# Designing a helical minibinder against a DUF1127 protein

How does a binder grip a surface where greasy and charged side chains lie side by side? Nonpolar groups gain from being covered, but a charge shielded from water needs a polar partner in return. Our target, a DUF1127 domain-containing protein from Roseobacteraceae, poses this problem at a mostly helical site where methionine, leucine and isoleucine mingle with aspartate, glutamate and arginine.

Target sequence: MTAITHTRPHFLHGTFAALAGVRARFAENRRRNAAYNKTFNELSAMTSRDLADIGLNRFDIPRIAAEAADMK

Starting binder, 79 residues: HEEEEEEAEEAEEEEEGGEGGRERRRRRKIRITEMKIMINTLQIRRILASPLPPGEKAALLARVISTMSENIAKLLALQ

Predicted complex (target, then binder):
């Protein structure tokens, strides 16, 4: 299990970890933005009756889309 | 040609209004109903986290839960 470690240079490991962290944060932001847009578009496509049925009006849509994007 | 076939297939399904068009409308209704249920969940979480008096919370929760139950029933009927 520990016989092969020569493919993991110690000084480069920290650099790759830092770059992976930056890419992960960008990917998360893109995923969050996509979720926001999806929810916003779906809510915008609902009729006023549909929104009232769930206790919302059209002015609530940006806030709700943001909250939905943060849920996961 | 594949792009034209895909576009024509979608338009054909919509135009025919038959099984393909009915299925597309059903899937759209499912997506909308799922969205409504997700929003009901967010409303419940906000009500529970609010500083409102317990009686007021119960009244608001009862309204949202009733709406959510209706939306769940609609979703099950669409499945």
């Amino acid at each position: 299990m520990t016989a092969i470690t020569h493919t993991r240079p110690h000084f480069l490991h920290g650099t790759f970890a830092a770059l992976a962290g930056v890419r992960a944060r960008f990917a998360e932001n893109r995923r969050r933005n996509a979720a926001y847009n999806k929810t916003f578009n779906e809510l915008s496509a609902m009729t006023s009756r549909d929104l009232a049925d769930i206790g919302l009006n059209r002015f609530d849509i940006p806030r709700i889309a943001a909250e939905a994007a943060d849920m996961k | 040609h594949e792009e034209e076939e895909e576009e024509a297939e979608e338009a054909e399904e919509e135009e025919e209004g038959g099984e393909g068009g009915r299925e597309r409308r059903r899937r759209r209704k499912i997506r909308i109903t799922e969205m409504k249920i997700m929003i009901n969940t967010l409303q419940i979480r906000r009500i529970l986290a609010s500083p409102l008096p317990p009686g007021e919370k119960a009244a608001l929760l009862a309204r949202v839960i009733s709406t959510m139950s209706e939306n769940i029933a609609k979703l099950l009927a669409l499945q």

Every structure and binding outcome here is a computed prediction, and none is an experimental measurement.

The starting binder presents mainly its second helix. Its Ile32, Met35, Met38, Ile39 and Leu42 supply nonpolar contacts, while Lys36 and Arg46 form salt bridges with target Asp50 and Glu67, respectively. Binder Gln43 hydrogen-bonds to the backbone of target Ile54, as Thr67 of the third helix does to that of target Asp53.

Each trial mutates the best binder so far, called the incumbent, and is compared with it.

## Trial 1

Leu42 to Trp appears, in the prediction, to impair binding. The leucine, on the second helix, rests against target Glu67, Ala68 and Met71. With tryptophan, the binder has no reliable placement, so we cannot read new contacts. The large, rigid indole plausibly does not fit a space that suits leucine. The starting design remains the incumbent.

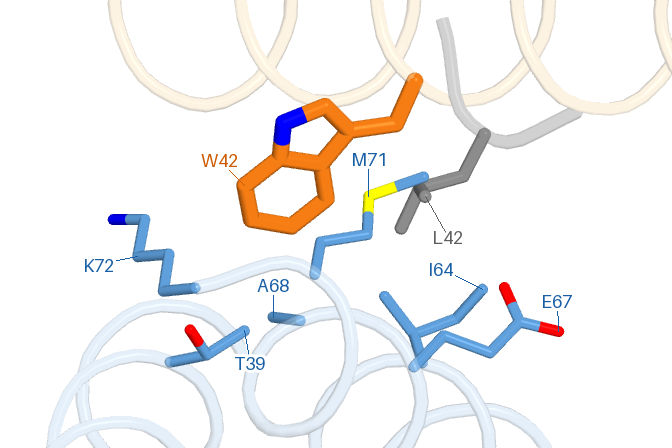
Leu42 to Trp near target Glu67, Ala68 and Met71, with the old side chain gray, the new one orange and target residues blue. In every panel, a dashed line is a polar contact in that particular model; some don't hold up in repeat predictions, and the text doesn't count them.

## Trial 2

For the binder carrying Ile32 to Leu and Asn71 to Pro, predicted association is disfavored relative to the incumbent. Ile32 leans on target Met46, while Asn71, in the third helix, only grazes target Asp53 and Ile54. The variant's position is uncertain. Proline lacks the amide hydrogen a helix needs, making it the likelier culprit, but the two mutations are not separated. Both are dropped.

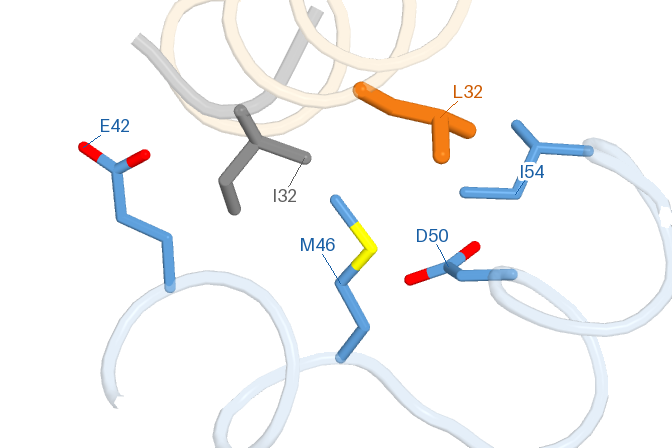
Ile32 to Leu, with target Glu42, Met46, Asp50 and Ile54.

## Trial 3

Changing binder Arg63 to Gln leaves predicted binding about as it is. Neither side chain makes lasting contact with the target from this spot on the third helix, so the charge seems dispensable. Elsewhere, binder Met35 gains a contact with target Leu43, without evident benefit. The incumbent stays.

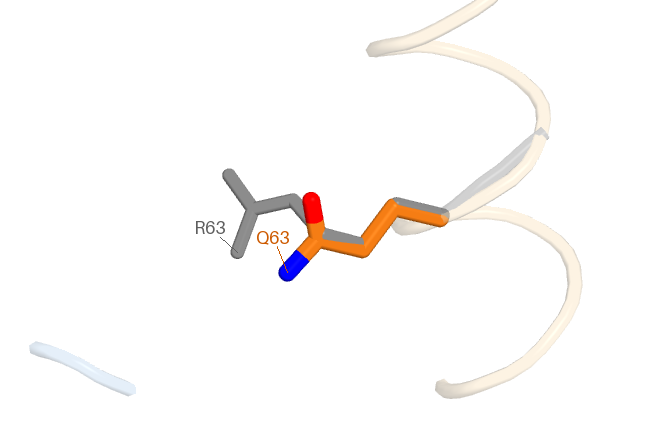
Arg63 to Gln, with the old binder laid onto the new pose and no target residue close enough to draw.

## Trial 4

Next is Lys36 to Val, and the predicted call is reduced binding. This lysine does two jobs: its hydrocarbon stem lies along target Met46, Asp50 and Ile54, and its charged tip pairs with Asp50. The valine variant finds no dependable pose. Short and uncharged, valine presumably supplies neither the reach nor the salt bridge. Lysine is retained.

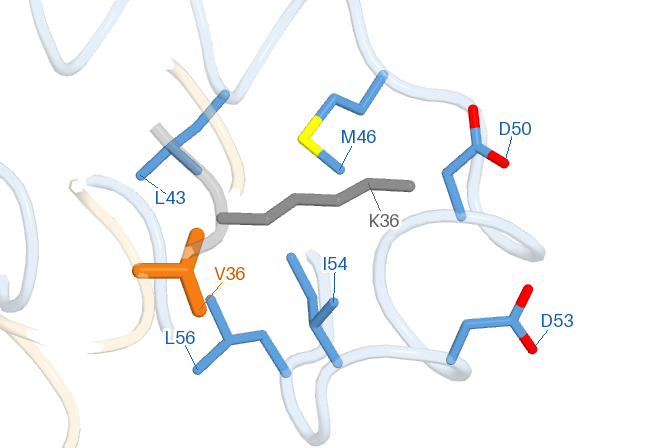
Lys36 to Val, with target Met46, Asp50, Asp53 and Ile54.

## Trial 5

Together, Glu3 to Asp and Met38 to Phe appear to improve predicted binding. Position 3, in the first helix, has no persistent target contact either way. Met38 touches target Ala68 and Met71, whereas the phenylalanine touches only Ala68. Meanwhile binder Met35 reaches target Leu43, Lys36 adds a salt bridge to target Asp53, and Ile39 loses target Leu56 and Ile64.

A flat ring may cover the small alanine well and shift the helix favorably, although neither mutation is tested alone. The pair is carried forward in a new incumbent.

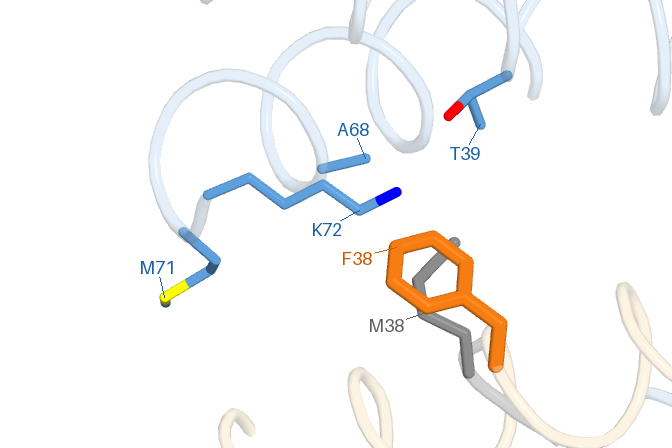
Met38 to Phe, with target Thr39, Ala68, Met71 and Lys72.

## Trial 6

With Asn40 to Lys, Leu42 to Pro and Arg46 to Leu, predicted association is strongly disfavored. In the incumbent, Asn40 brushes target Ile54, Leu42 covers target Ala68 and Met71, and Arg46 pairs with target Glu67 despite the like charge of target Arg63 nearby. No trustworthy pose emerges for the variant. Proline may distort the main binding helix, and leucine cannot form the salt bridge, but we cannot divide the blame. All are discarded.

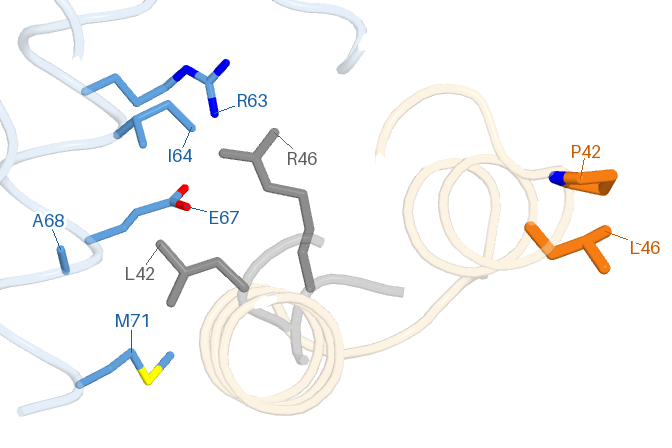
Leu42 to Pro and Arg46 to Leu, with the variant laid onto the earlier pose beside target Arg63, Glu67, Ala68 and Met71.

## Trial 7

The combination of Lys36 to Met, Phe38 to His and Gln43 to Lys weakens predicted binding. The binder also sits differently. Met36 meets target Leu56, giving up the salt bridges to Asp50 and Asp53, and His38 touches target Met71 in place of Ala68. Lys43 trades the hydrogen bond to the target Ile54 backbone for a salt bridge with target Glu67, close to the repelling target Arg63. The new pairing apparently cannot repay the lost ones, and the incumbent stands.

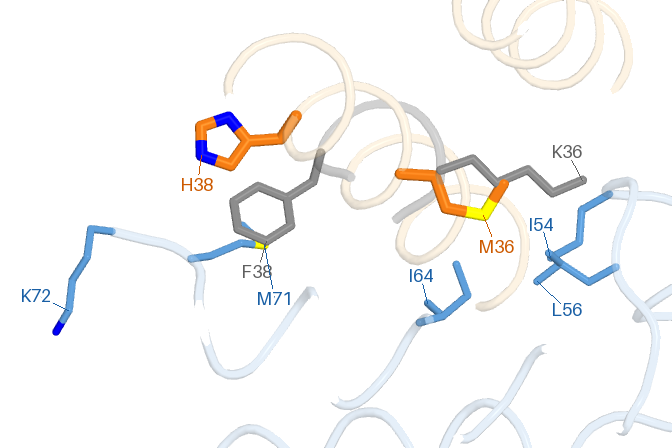
Lys36 to Met and Phe38 to His, with the old binder laid onto the new pose near target Ile54, Leu56, Ile64 and Met71.

## Trial 8

For Phe38 to Ala with Leu42 to Val, the predicted call is greatly reduced binding. Both original residues cover target Ala68, and Leu42 also reaches target Met71. The variant cannot be placed with confidence. Shrinking two neighbors on one helical face probably leaves this nonpolar patch poorly covered. Neither mutation is kept.

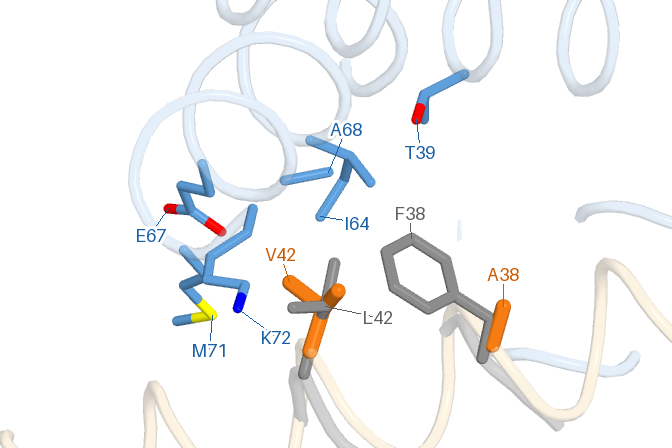
Leu42 to Val and Phe38 to Ala, with target Ile64, Glu67, Ala68 and Met71.

## Trial 9

Lys36 to Arg with Arg45 to Glu appears to impair predicted binding severely. Beforehand, Lys36 bridges target Asp50 and Asp53, and Arg45 lies against target Met71. Afterwards, the pose is unresolved. Arginine preserves the charge at position 36, but its broad tip may fit poorly. Alternatively, glutamate at 45 may lose the methionine contact or be repelled by target Glu67. The incumbent is unchanged.

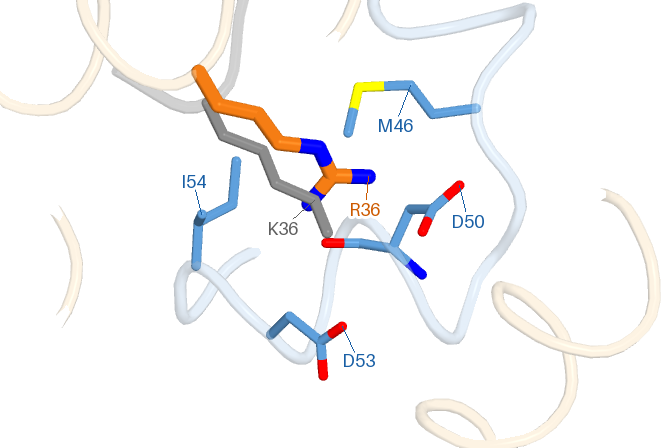
Lys36 to Arg, with the variant laid onto the earlier pose beside target Met46, Asp50, Asp53 and Ile54.

## Trial 10

For the binder carrying Asn40 to Gln, predicted association is favored over the incumbent. Asparagine scarcely reaches target Ile54, whereas glutamine, one methylene longer, settles against it. Binder Ile39 also regains contact with target Ile64. Since this mutation comes alone, it earns the credit, and added reach is the likely reason. The variant becomes the incumbent.

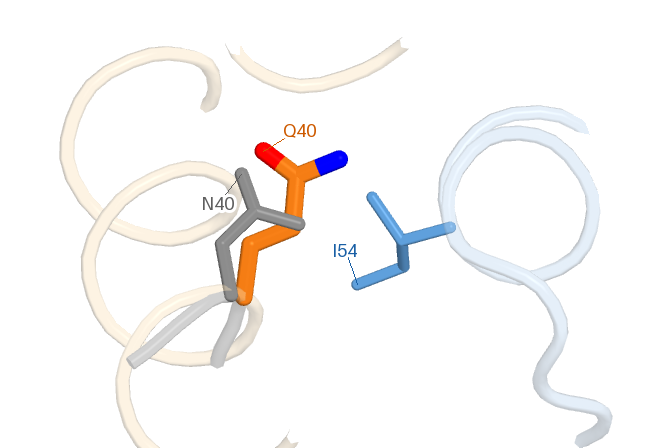
Asn40 to Gln, with target Ile54.

## Trial 11

Glu2 to Asp and Glu4 to Ser leave predicted binding essentially as it is. Both positions lie at the start of the first helix and form no consistent target contact before or after. Shortening one acid and removing another seems to matter little here, and neither change is adopted.

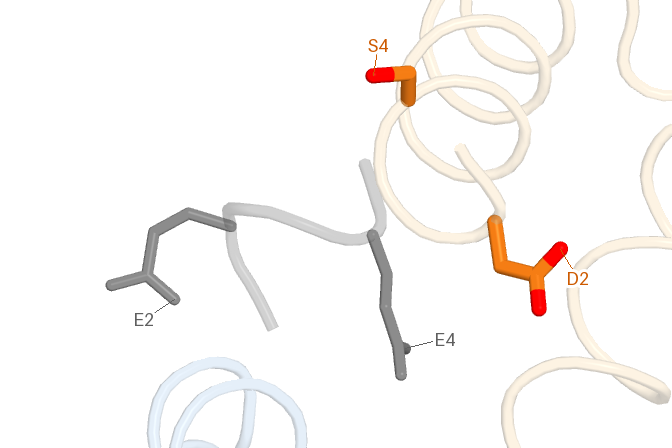
Glu4 to Ser and Glu2 to Asp, with the old binder laid onto the new pose and no target residue within drawing range.

## Trial 12

Now take Met35 to Leu with Arg46 to Asp: the prediction is sharply reduced binding. Leu35 touches target Glu42, Leu43 and Met46, where the incumbent's methionine touches only Glu42. At binder position 46, however, the salt bridge to target Glu67 and the contact with target Arg63 give way to an acid facing an acid. Binder Leu42 also loses target Ala68.

Charge repulsion is the most plausible cause, though it is not isolated. Notice that added nonpolar contacts do not guarantee a better design. Both mutations are set aside.

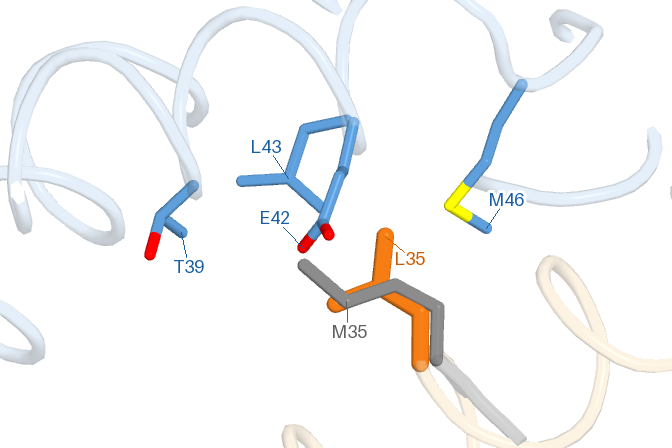
Met35 to Leu, with target Thr39, Glu42, Leu43 and Met46.

## Trial 13

Lys36 to Leu with Phe38 to Ala appears, as modelled, to impair binding greatly. The lysine's salt bridges to target Asp50 and Asp53 become impossible, the ring over target Ala68 is gone, and no convincing pose results. This echoes the earlier losses involving each position, though their shares remain unknown. The incumbent holds.

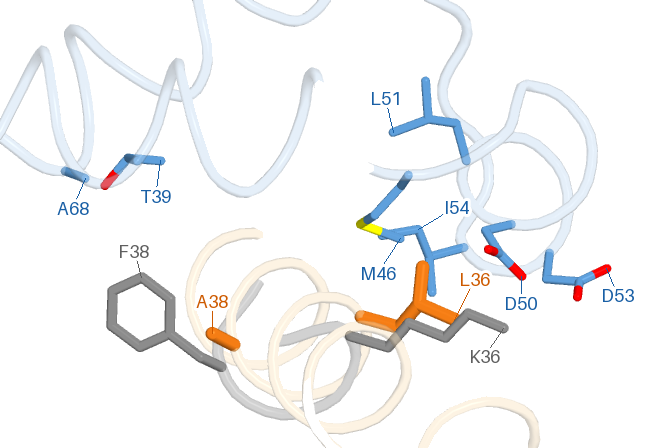
Lys36 to Leu and Phe38 to Ala, with the variant laid onto the earlier pose near target Asp50, Asp53, Ile54 and Ala68.

## Trial 14

For the binder carrying Ile32 to Val and Gln40 to Met, predicted association is on par with the incumbent. Valine sits against target Met46 and Asp50, which the isoleucine only skims in this design. Methionine keeps glutamine's contact with target Ile54, suggesting that length matters more than the amide at position 40, unless the two mutations offset each other. Neither is carried forward.

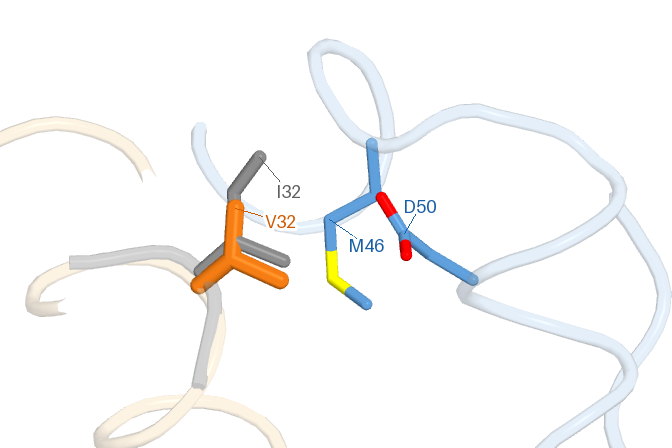
Ile32 to Val, with target Met46 and Asp50.

## Trial 15

The combined effect of Glu2 to Asp, Glu13 to Asp and Ile39 to Val is to strengthen predicted binding. The first-helix positions remain without steady target contacts. Val39 keeps target Ile54 and Ile64 but gives up Leu43. A smaller side chain might let the helix seat more comfortably, yet the contacts do not explain the gain, and valine is never tested alone. All three mutations enter the new incumbent.

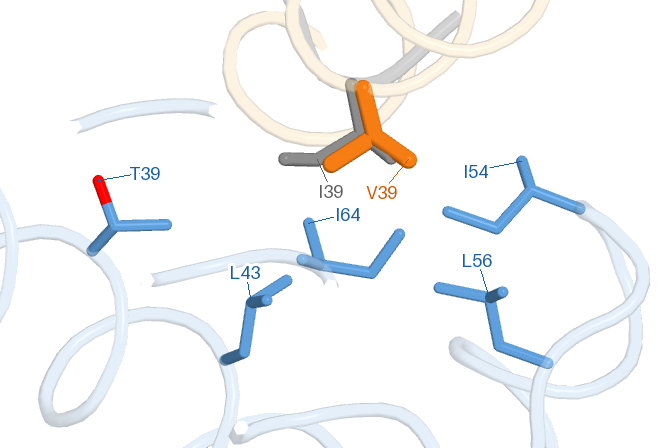
Ile39 to Val, with target Leu43, Ile54, Leu56 and Ile64.

## Trial 16

For Asn71 to His, the predicted call is no appreciable change in binding. From the third helix, both side chains make only glancing contact with target Ile54, so the ring seems to add nothing at this edge. Asparagine stays.

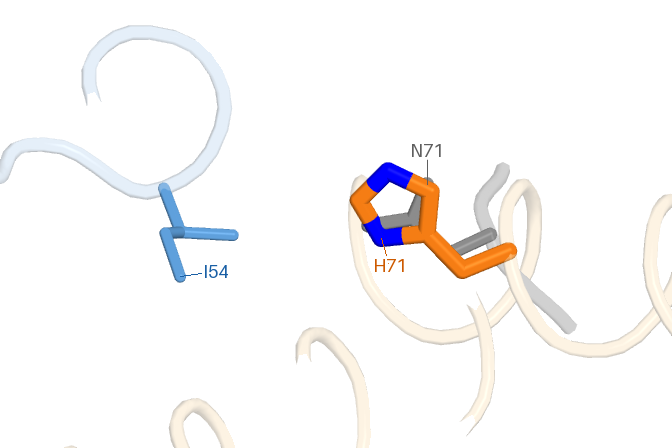
Asn71 to His, with target Ile54.

## What this target wants from a binder

The overall best is the design from trial 15. It carries Glu2 to Asp, Glu3 to Asp, Glu13 to Asp, Met38 to Phe, Ile39 to Val and Asn40 to Gln. Its predicted binding is far better than the starting design's, and its interface is modelled with confidence.

Final binder: HDDEEEEAEEAEDEEEGGEGGRERRRRRKIRITEMKIFVQTLQIRRILASPLPPGEKAALLARVISTMSENIAKLLALQ

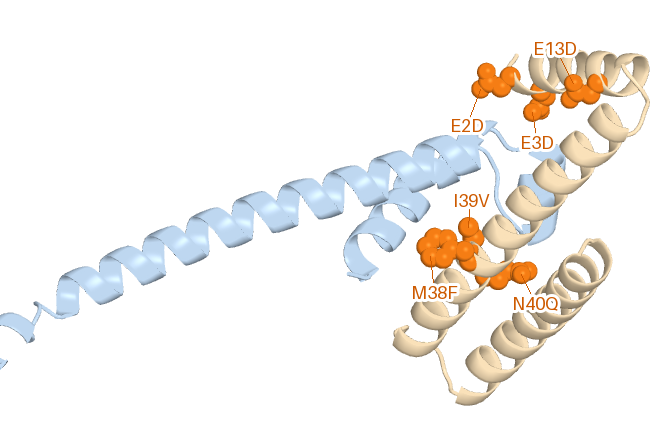
The whole final complex, with the target pale blue, the binder pale orange and side chains that differ from the start as orange spheres.

The predictions favor a second helix with a nonpolar face and a positive charge toward each end. Binder Ile32 and Met35 cover target Met46, while Phe38 and Leu42 cover target Ala68 and Met71. Between them, the compact Val39 meets target Ile54 and Ile64. Position 40 favors a side chain long enough to reach target Ile54, and Gln43 hydrogen-bonds to that residue's backbone.

For the charges, the predictions favor binder Lys36 beside target Asp50 and Asp53, and binder Arg46 opposite target Glu67. Every variant that replaces either fares worse, although only Lys36 to Val is tested alone.

The computed results argue against tryptophan at binder position 42 and valine at 36. Less directly, they warn against shrinking positions 38 and 42 together, putting proline in the contacting helices, and placing an acid opposite target Glu67.